Editing a Minibinder Against a Fungal LCCL Domain Protein

The starting design is a 64-residue minibinder that rests two helices against an LCCL domain-containing protein from Agaricales.

Target: MAAPSDFTTLNLSGNWVMNKSLSDSTEEILTLQGMGWLKRKAISIGTITVNLKHYKDDGGVEHIDIEQFITGGIPASNEMRTLDWTPRESDDKTFGQVIGKTRRAKAEELDVEFLKNGWTPDTLEQGLVHSYVESNTPKSGTSWIASQTWGFETINGERRYARHLKFTGPKGEDIEARLVYDYLGPLDV

Starting design: MSELEKRESIEILRVEFAEILEAAKAVREETSRKEKRRLKRKLRTMKRQYNEFKANFKERLRNQ

Predicted complex (target, then binder):
């Protein structure tokens, strides 16, 4: 289902599902990140849903809390993003030891064309959510960078929540992927 | 467990089992001792992951 017109990068709160027909494959990216064969198959076949809570704390700092589910009994993953561009180490259940930082960024602040192209005018005006996550290589034994922008695009005449991913792999692989999500509804009652 | 989750879990098991069969065939047909050993390790890992997924699926069905 297309995103409601009142959803913008200032309000991403909701339950979303990956639209696999509109999304690029992530198989190679997941492989380079060290994901095992079984999880990659579950992602390829199953349904991927994401619960987002997007809010400001008492100090006015933006937060996006993320809970992701994949069918087949894979435990939900949880990420708590603070949009202050501060690197934070974490132990991601799926990707292992990582270092991540998140911010709101205007397209002009980005140096990768794929991350800044294709967005709706309101997304460009309000700014993209920029997620920069890299492997914590000394702890994880993997080596990669996943840089993403989150925003809204018009695809086949419909407003869609999209993420553009620029991935750099351990041998200098350079992979770009667009992930598209459909709105399922509010998080809870 | 939703009907969609049940259906997709069954499909995942089916596809994974088919891939295990193909991996087993690759082991049988490989003539290089070094490569055959690598393929056997891959196959063992695939079987372990398949069995863990299947057990988890059965557990979720039982707790329905």
């Amino acid at each position: 289902m297309a995103a409601p017109s009142d959803f913008t990068t200032l309000n991403l709160s909701g339950n979303w599902v990956m639209n696999k027909s509109l999304s690029d494959s992530t198989e190679e990216i997941l492989t380079l990140q060290g994901m095992g064969w079984l999880k990659r198959k579950a992602i390829s076949i199953g349904t991927i849903t994401v619960n987002l809570k997007h809010y400001k704390d008492d100090g006015g700092v933006e937060h996006i809390d993320i809970e992701q589910f994949i069918t087949g009994g894979i435990p939900a993953s949880n990420e708590m993003r603070t949009l202050d561009w501060t690197p934070r180490e974490s132990d991601d259940k799926t990707f292992g030891q990582v270092i991540g930082k998140t911010r709101r960024a205007k397209a002009e602040e980005l140096d990768v064309e794929f991350l800044k192209n294709g967005w709706t005018p309101d997304t460009l005006e309000q700014g993209l959510v920029h997620s920069y996550v890299e492997s914590n290589t000394p702890k994880s034994g993997t080596s990669w960078i996943a840089s993403q922008t989150w925003g809204f695009e018009t695809i086949n005449g419909e407003r869609r929540y999209a993420r553009h991913l620029k991935f750099t792999g351990p041998k200098g692989e350079d992979i770009e992927a667009r992930l598209v999500y459909d709105y399922l509804g509010p998080l809870d009652v | 467990m939703s009907e969609l989750e049940k259906r997709e879990s069954i499909e995942i098991l089916r596809v994974e089992f088919a891939e295990i069969l193909e991996a087993a065939k690759a082991v049988r047909e490989e003539t290089s001792r070094k490569e055959k050993r690598r393929l056997k390790r891959k196959l063992r890992t695939m079987k372990r992951q398949y069995n863990e997924f299947k057990a988890n699926f059965k557990e979720r069905l039982r707790n329905q």

The binder's first helix runs along the target's helical W37, L38, K41, A42 and I45 and its loop residues G46, T47 and T71. The second helix meets target W37, L38 and G72. All structures and binding changes here come from computation, and no experiment has checked them. Each step edits the current lead, initially the starting design, and is compared with it.

Q: What do E5D in the first helix and K42R in the second do?

A: Predicted affinity increases, and this becomes the current lead. The shorter D5 keeps E5's contact with target T71 and adds a hydrogen bond to the target's G72 backbone, while binder L4 now meets target T47. Binder position 42 has no lasting contact either way, so D5 is the likelier cause, though it is not tested alone.

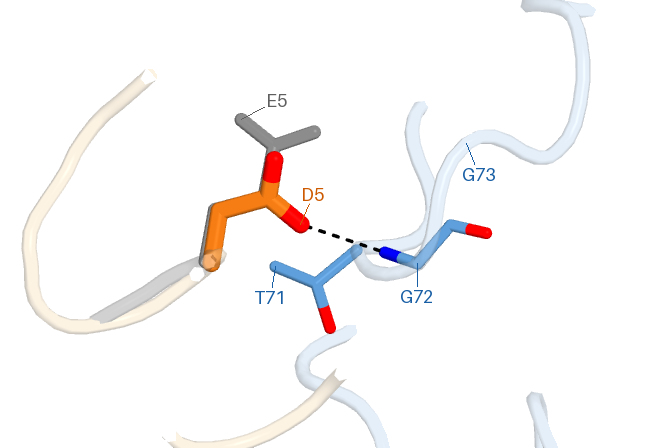
E5D near target T71, G72 and G73, with the old side chain gray, the new one orange and the target blue. Here and below, any dashes link polar atoms that lie close in one sampled model; a bond that most other predictions lack is treated as absent in the text.

Q: What about D5S in the first helix with R60Q in the second?

A: The variant is expected to be a much weaker binder, with no reliable placement on the target. In the lead, D5 bonds to target G72 and R60 lies against G72 and G73. Shortening both may release this loop.

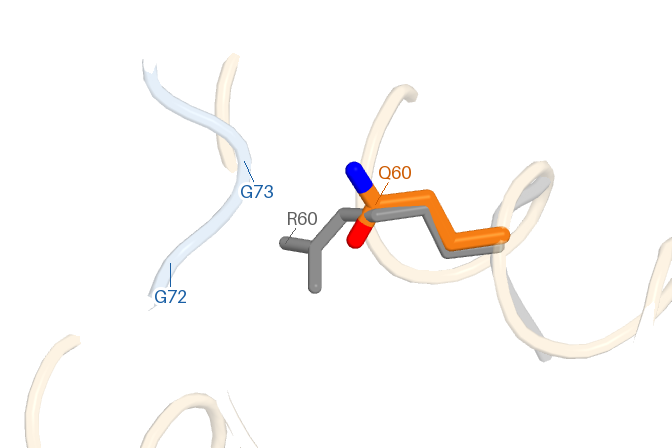
R60Q overlaid on the earlier pose, beside target G72 and G73.

Q: How do S9N and Q49R, one in each helix, fare?

A: Predicted affinity decreases sharply, and the binding geometry becomes uncertain. S9 only grazes target G72, whereas Q49 sits against target W37 and L38. A long, positive arginine may suit that nonpolar patch poorly, but either edit could be responsible.

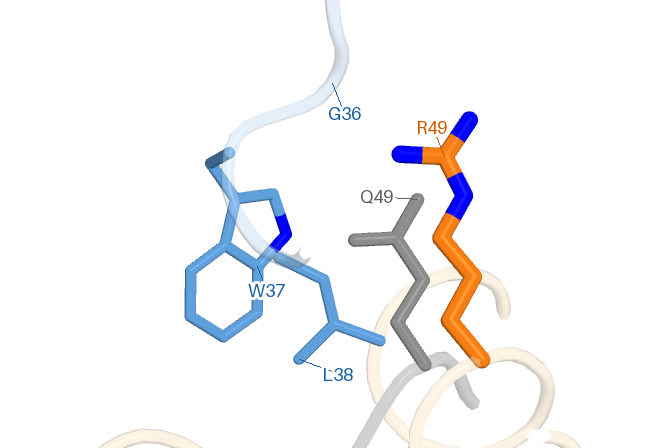
Q49R with target G36, W37 and L38.

Q: What follows from E19W in the first helix?

A: This is a far poorer predicted binder, without a dependable pose. E19 hydrogen-bonds to target W37 and forms a salt bridge with target K41. Tryptophan is bulkier and uncharged, so losing that polar pairing is a plausible cause.

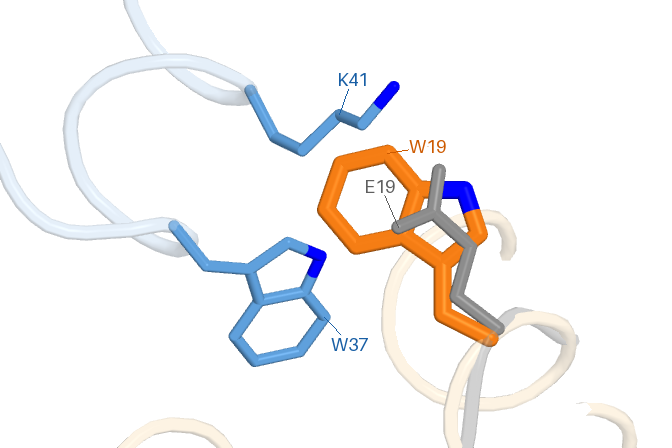
E19W overlaid on the earlier pose, near target W37 and K41.

Q: What happens with E8N and I12L, both in the first helix?

A: Predicted affinity decreases greatly, and no clear arrangement emerges. E8 hydrogen-bonds to target T47, including its backbone, and to T71, while I12 nestles against target A42 and I45. Asparagine may fall short of those partners, and leucine branches differently from isoleucine.

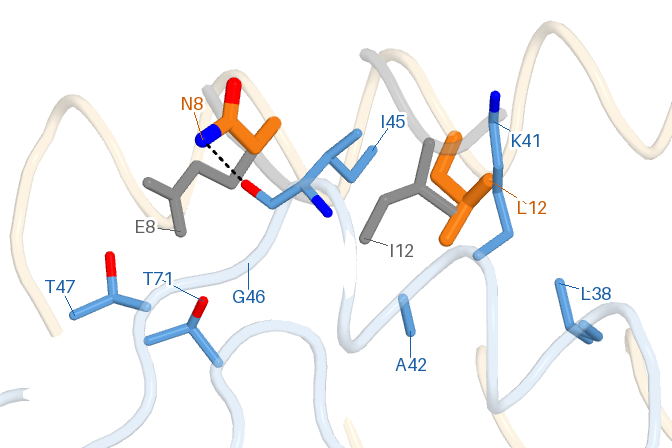
E8N and I12L near target A42, I45, T47 and T71.

Q: And L4Y with E16D, along the same helix?

A: A much weaker binder is expected, its position unresolved. L4 touches target T47, and E16 lies on target W37 and L38. Tyrosine adds bulk, and aspartate keeps a charge beside nonpolar groups; either might be costly.

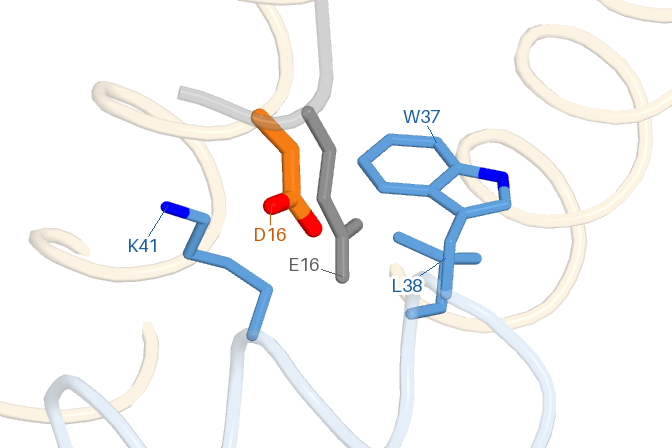
E16D beside target W37, L38 and K41.

Q: What does V15I do in the first helix?

A: Predicted affinity decreases steeply, leaving no trustworthy pose. V15 rests on target I45, and isoleucine is just one carbon larger. Space may be tight, but the contacts do not explain so large an effect.

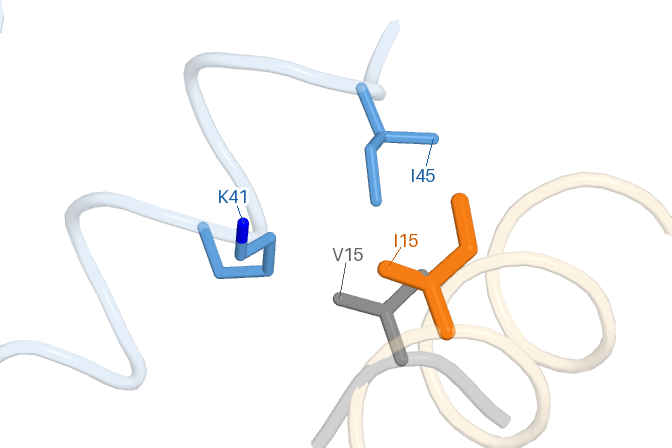
V15I next to target K41 and I45.

Q: What comes of I12H in the first helix plus R60K in the second?

A: The result is a far poorer predicted binder that cannot be placed with confidence. Histidine brings a polar ring where I12 meets the target's nonpolar A42 and I45. Lysine keeps R60's charge but lacks its flat tip for lying along target G72 and G73. Their effects cannot be separated.

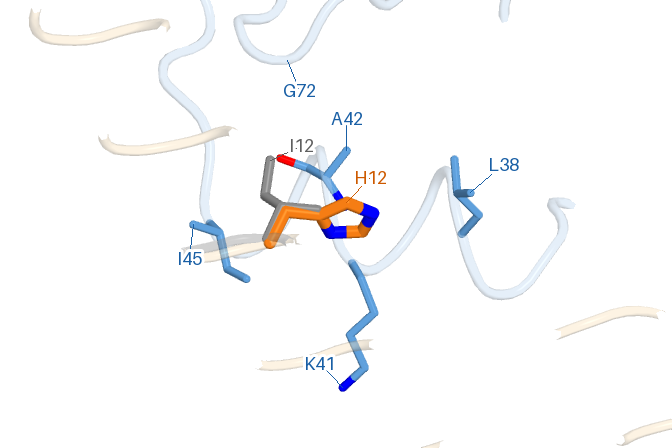
I12H overlaid on the earlier pose, near target A42 and I45.

Q: How does the first helix respond to E8Y and E16N?

A: Predicted affinity decreases heavily, and the pose is again uncertain. Tyrosine probably cannot reproduce E8's bonds to target T47 and T71, and asparagine leaves position 16 polar beside target W37 and L38.

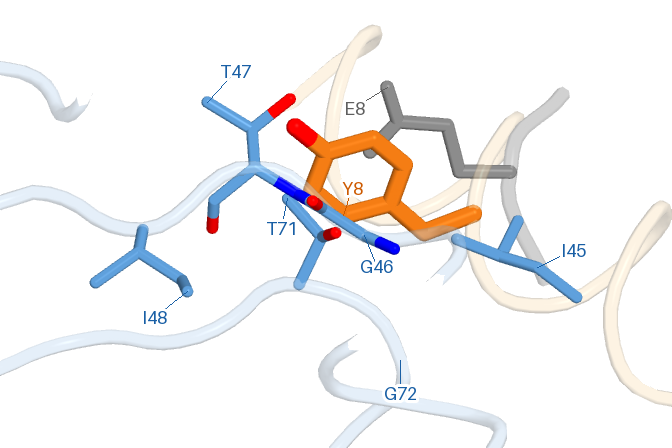
E8Y overlaid on the earlier pose, by target G46, T47 and T71.

Q: What does E16I do at that first-helix position?

A: The design is expected to be a much stronger binder and becomes the current lead. I16 keeps glutamate's contacts with target W37 and L38 and also reaches K41, although binder E19 loses its packing against W37. Replacing a charge with hydrocarbon likely suits this greasy surface.

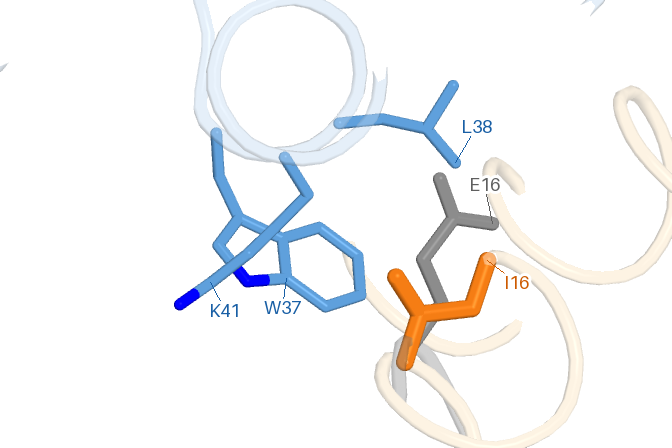
E16I with target W37, L38 and K41.

Q: What is the effect of Q49E in the second helix?

A: Predicted affinity is essentially unchanged, so the edit is not kept. Glutamate has nearly glutamine's shape and touches the same target W37 and L38, suggesting that this position tolerates a negative charge.

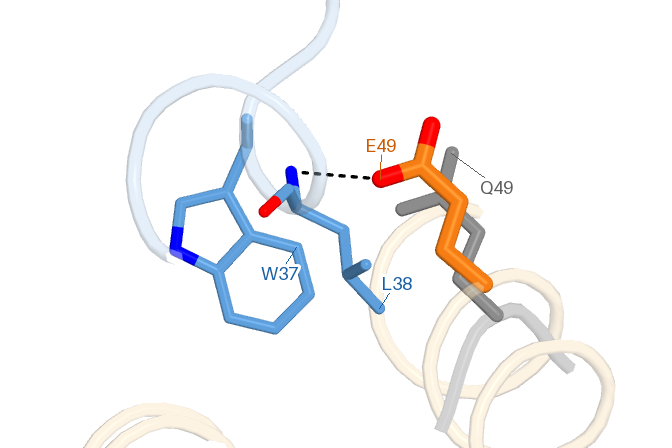
Q49E beside target W37 and L38.

Q: What does R60Q in the second helix do alone?

A: It gives a poorer predicted binder. Arginine lies against target G72 and G73, which the shorter glutamine only brushes. Binder E8 gains packing on target T71, but L4 loses target T47 and D5 loses T71. Arginine's reach may help seat this end of the interface.

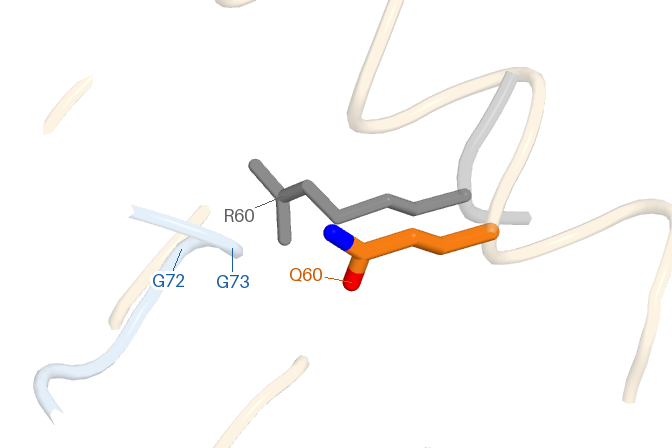
R60Q near target G72 and G73.

Q: And K58L, also in the second helix?

A: Predicted affinity stays about level, and the lead stands. Neither lysine nor leucine makes lasting contact with the target. Binder R60 slips off target G72 at no evident cost.

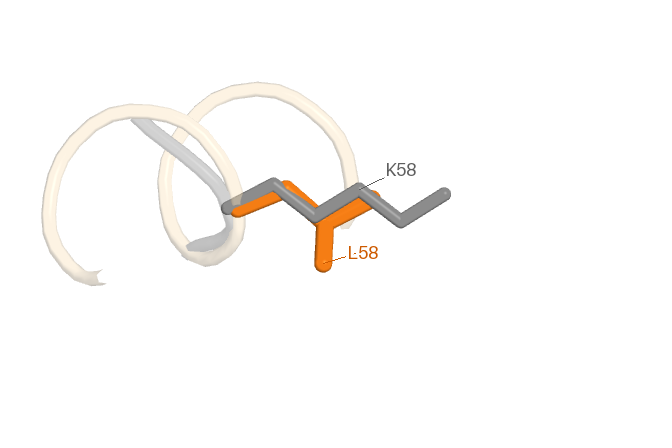
K58L, with no target residue close enough to draw.

Q: How do S9P and I16L fare in the first helix?

A: Predicted affinity decreases by a wide margin. L16 meets target W37, L38 and K41 just as I16 does. P9 loses serine's faint touch on target G72, while binder L4 comes away from target T47 and T71, and D5 from T71. Proline disrupts helices, making it the likelier cause.

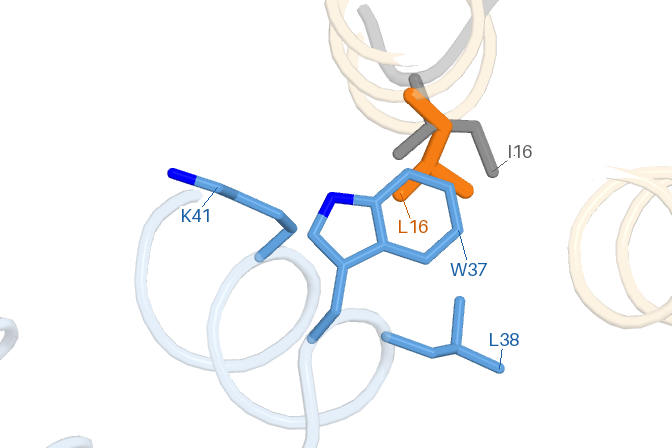
I16L against target W37, L38 and K41.

Q: What about I12P with E19Y, in the same helix?

A: This is expected to be a far weaker binder, with no convincing pose. Proline may bend the helix where I12 meets target A42 and I45, and tyrosine cannot keep E19's salt bridge to target K41.

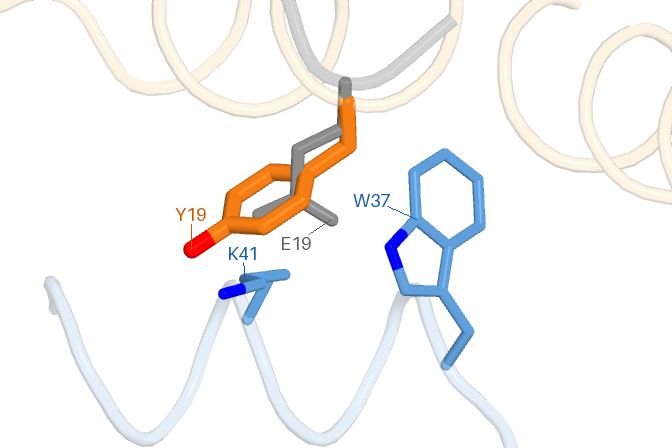
E19Y overlaid on the earlier pose, near target W37 and K41.

Q: What happens when I16A in the first helix joins K58L in the second?

A: The pair makes a better predicted binder, and both edits enter the current lead. A16 touches only target W37, giving up L38 and K41. However, binder Q49 gains hydrogen bonds to the target's W37 and L38 backbone, and V15 takes over E19's packing on target K41. L58 remains out of contact and changed little alone, so alanine probably helps, perhaps by letting its neighbours settle closer.

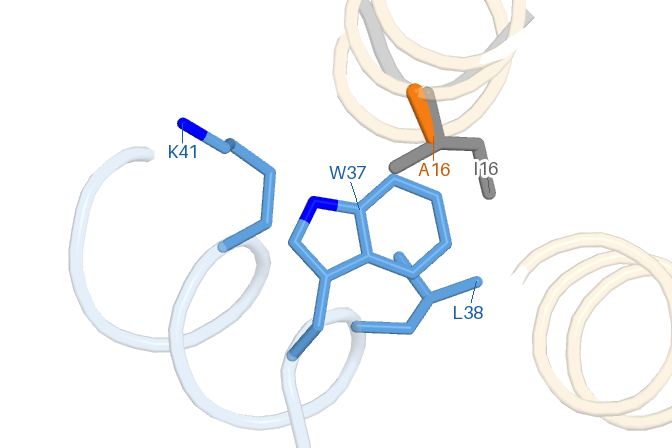
I16A beside target W37, L38 and K41.

Q: What do D5E and A16F do in the first helix?

A: Predicted affinity decreases dramatically. E5 only skims target T71, G72 and G73, without D5's backbone bond. F16 spreads over target W37, L38 and K41, but binder V15 loses K41 and Q49 loses its bond to W37. The ring may prop the partners apart, though D5E could share the blame.

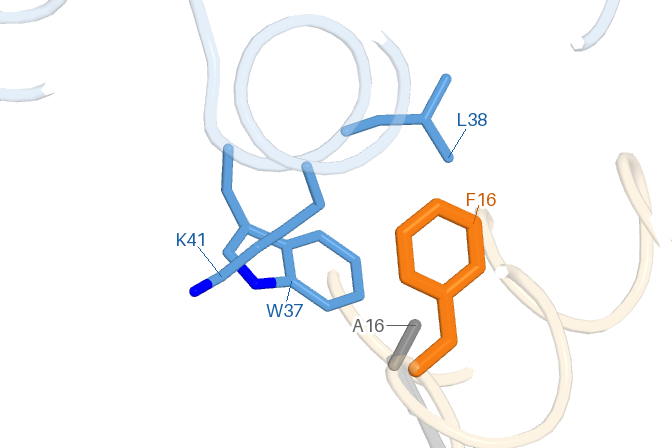
A16F with target W37, L38 and K41.

Q: What follows from E8H and R60N, one in each helix?

A: A weaker binder is expected. H8 touches target G46 and T71 but lacks glutamate's hydrogen bonds to T47 and T71, and binder L4 also leaves T47. N60 trades arginine's contact with target G73 for a bond to the G72 backbone, which apparently does not compensate.

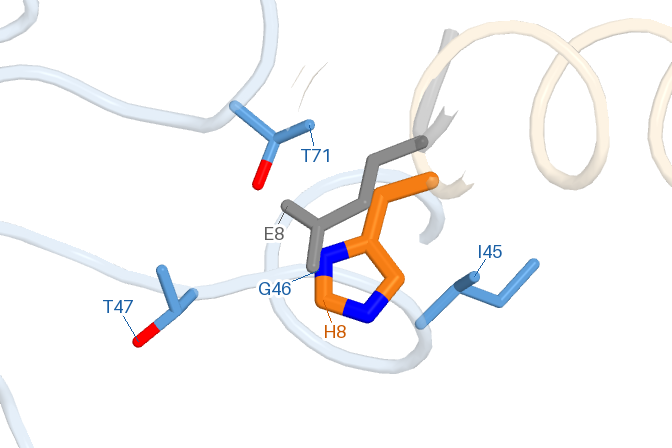
E8H near target I45, G46, T47 and T71.

The best design overall comes from the I16A and K58L step. It differs from the start by E5D, E16A, K42R and K58L, and is a far better predicted binder with a confidently modelled interface.

Final design: MSELDKRESIEILRVAFAEILEAAKAVREETSRKEKRRLKRRLRTMKRQYNEFKANFLERLRNQ

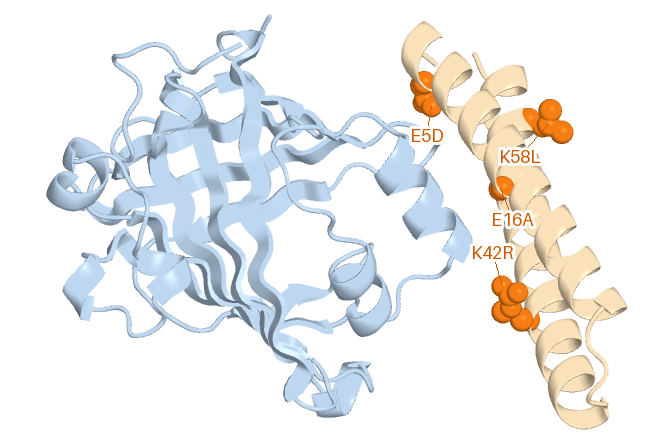
The final complex, with the target pale blue, the binder pale orange and side chains that differ from the start as orange spheres.

For this target, the predictions favor a nonpolar centre with polar anchors on either side. In the centre, binder I12 and V15 cover target A42, I45 and K41. Position 16 does best with a small nonpolar residue against target W37, with isoleucine also far ahead of glutamate. Binder I20, M46 and F53 add packing around target W37 and L38, though they are never varied.

On one side, the favored anchors are a short acid at binder position 5 for the target's G72 backbone, glutamate at 8 for target T47 and T71, and arginine at 60 along target G73. On the other, they are glutamate at 19 for target W37 and K41, and glutamine at 49 for the target's W37 and L38 backbone.

The predictions argue against enlarging V15, replacing E19 with an aromatic ring, or swapping R60 for glutamine. Less certainly, since the evidence comes from paired edits, they disfavor proline in the first helix, substitutions at 8 or 12, arginine at 49 and a large ring at 16.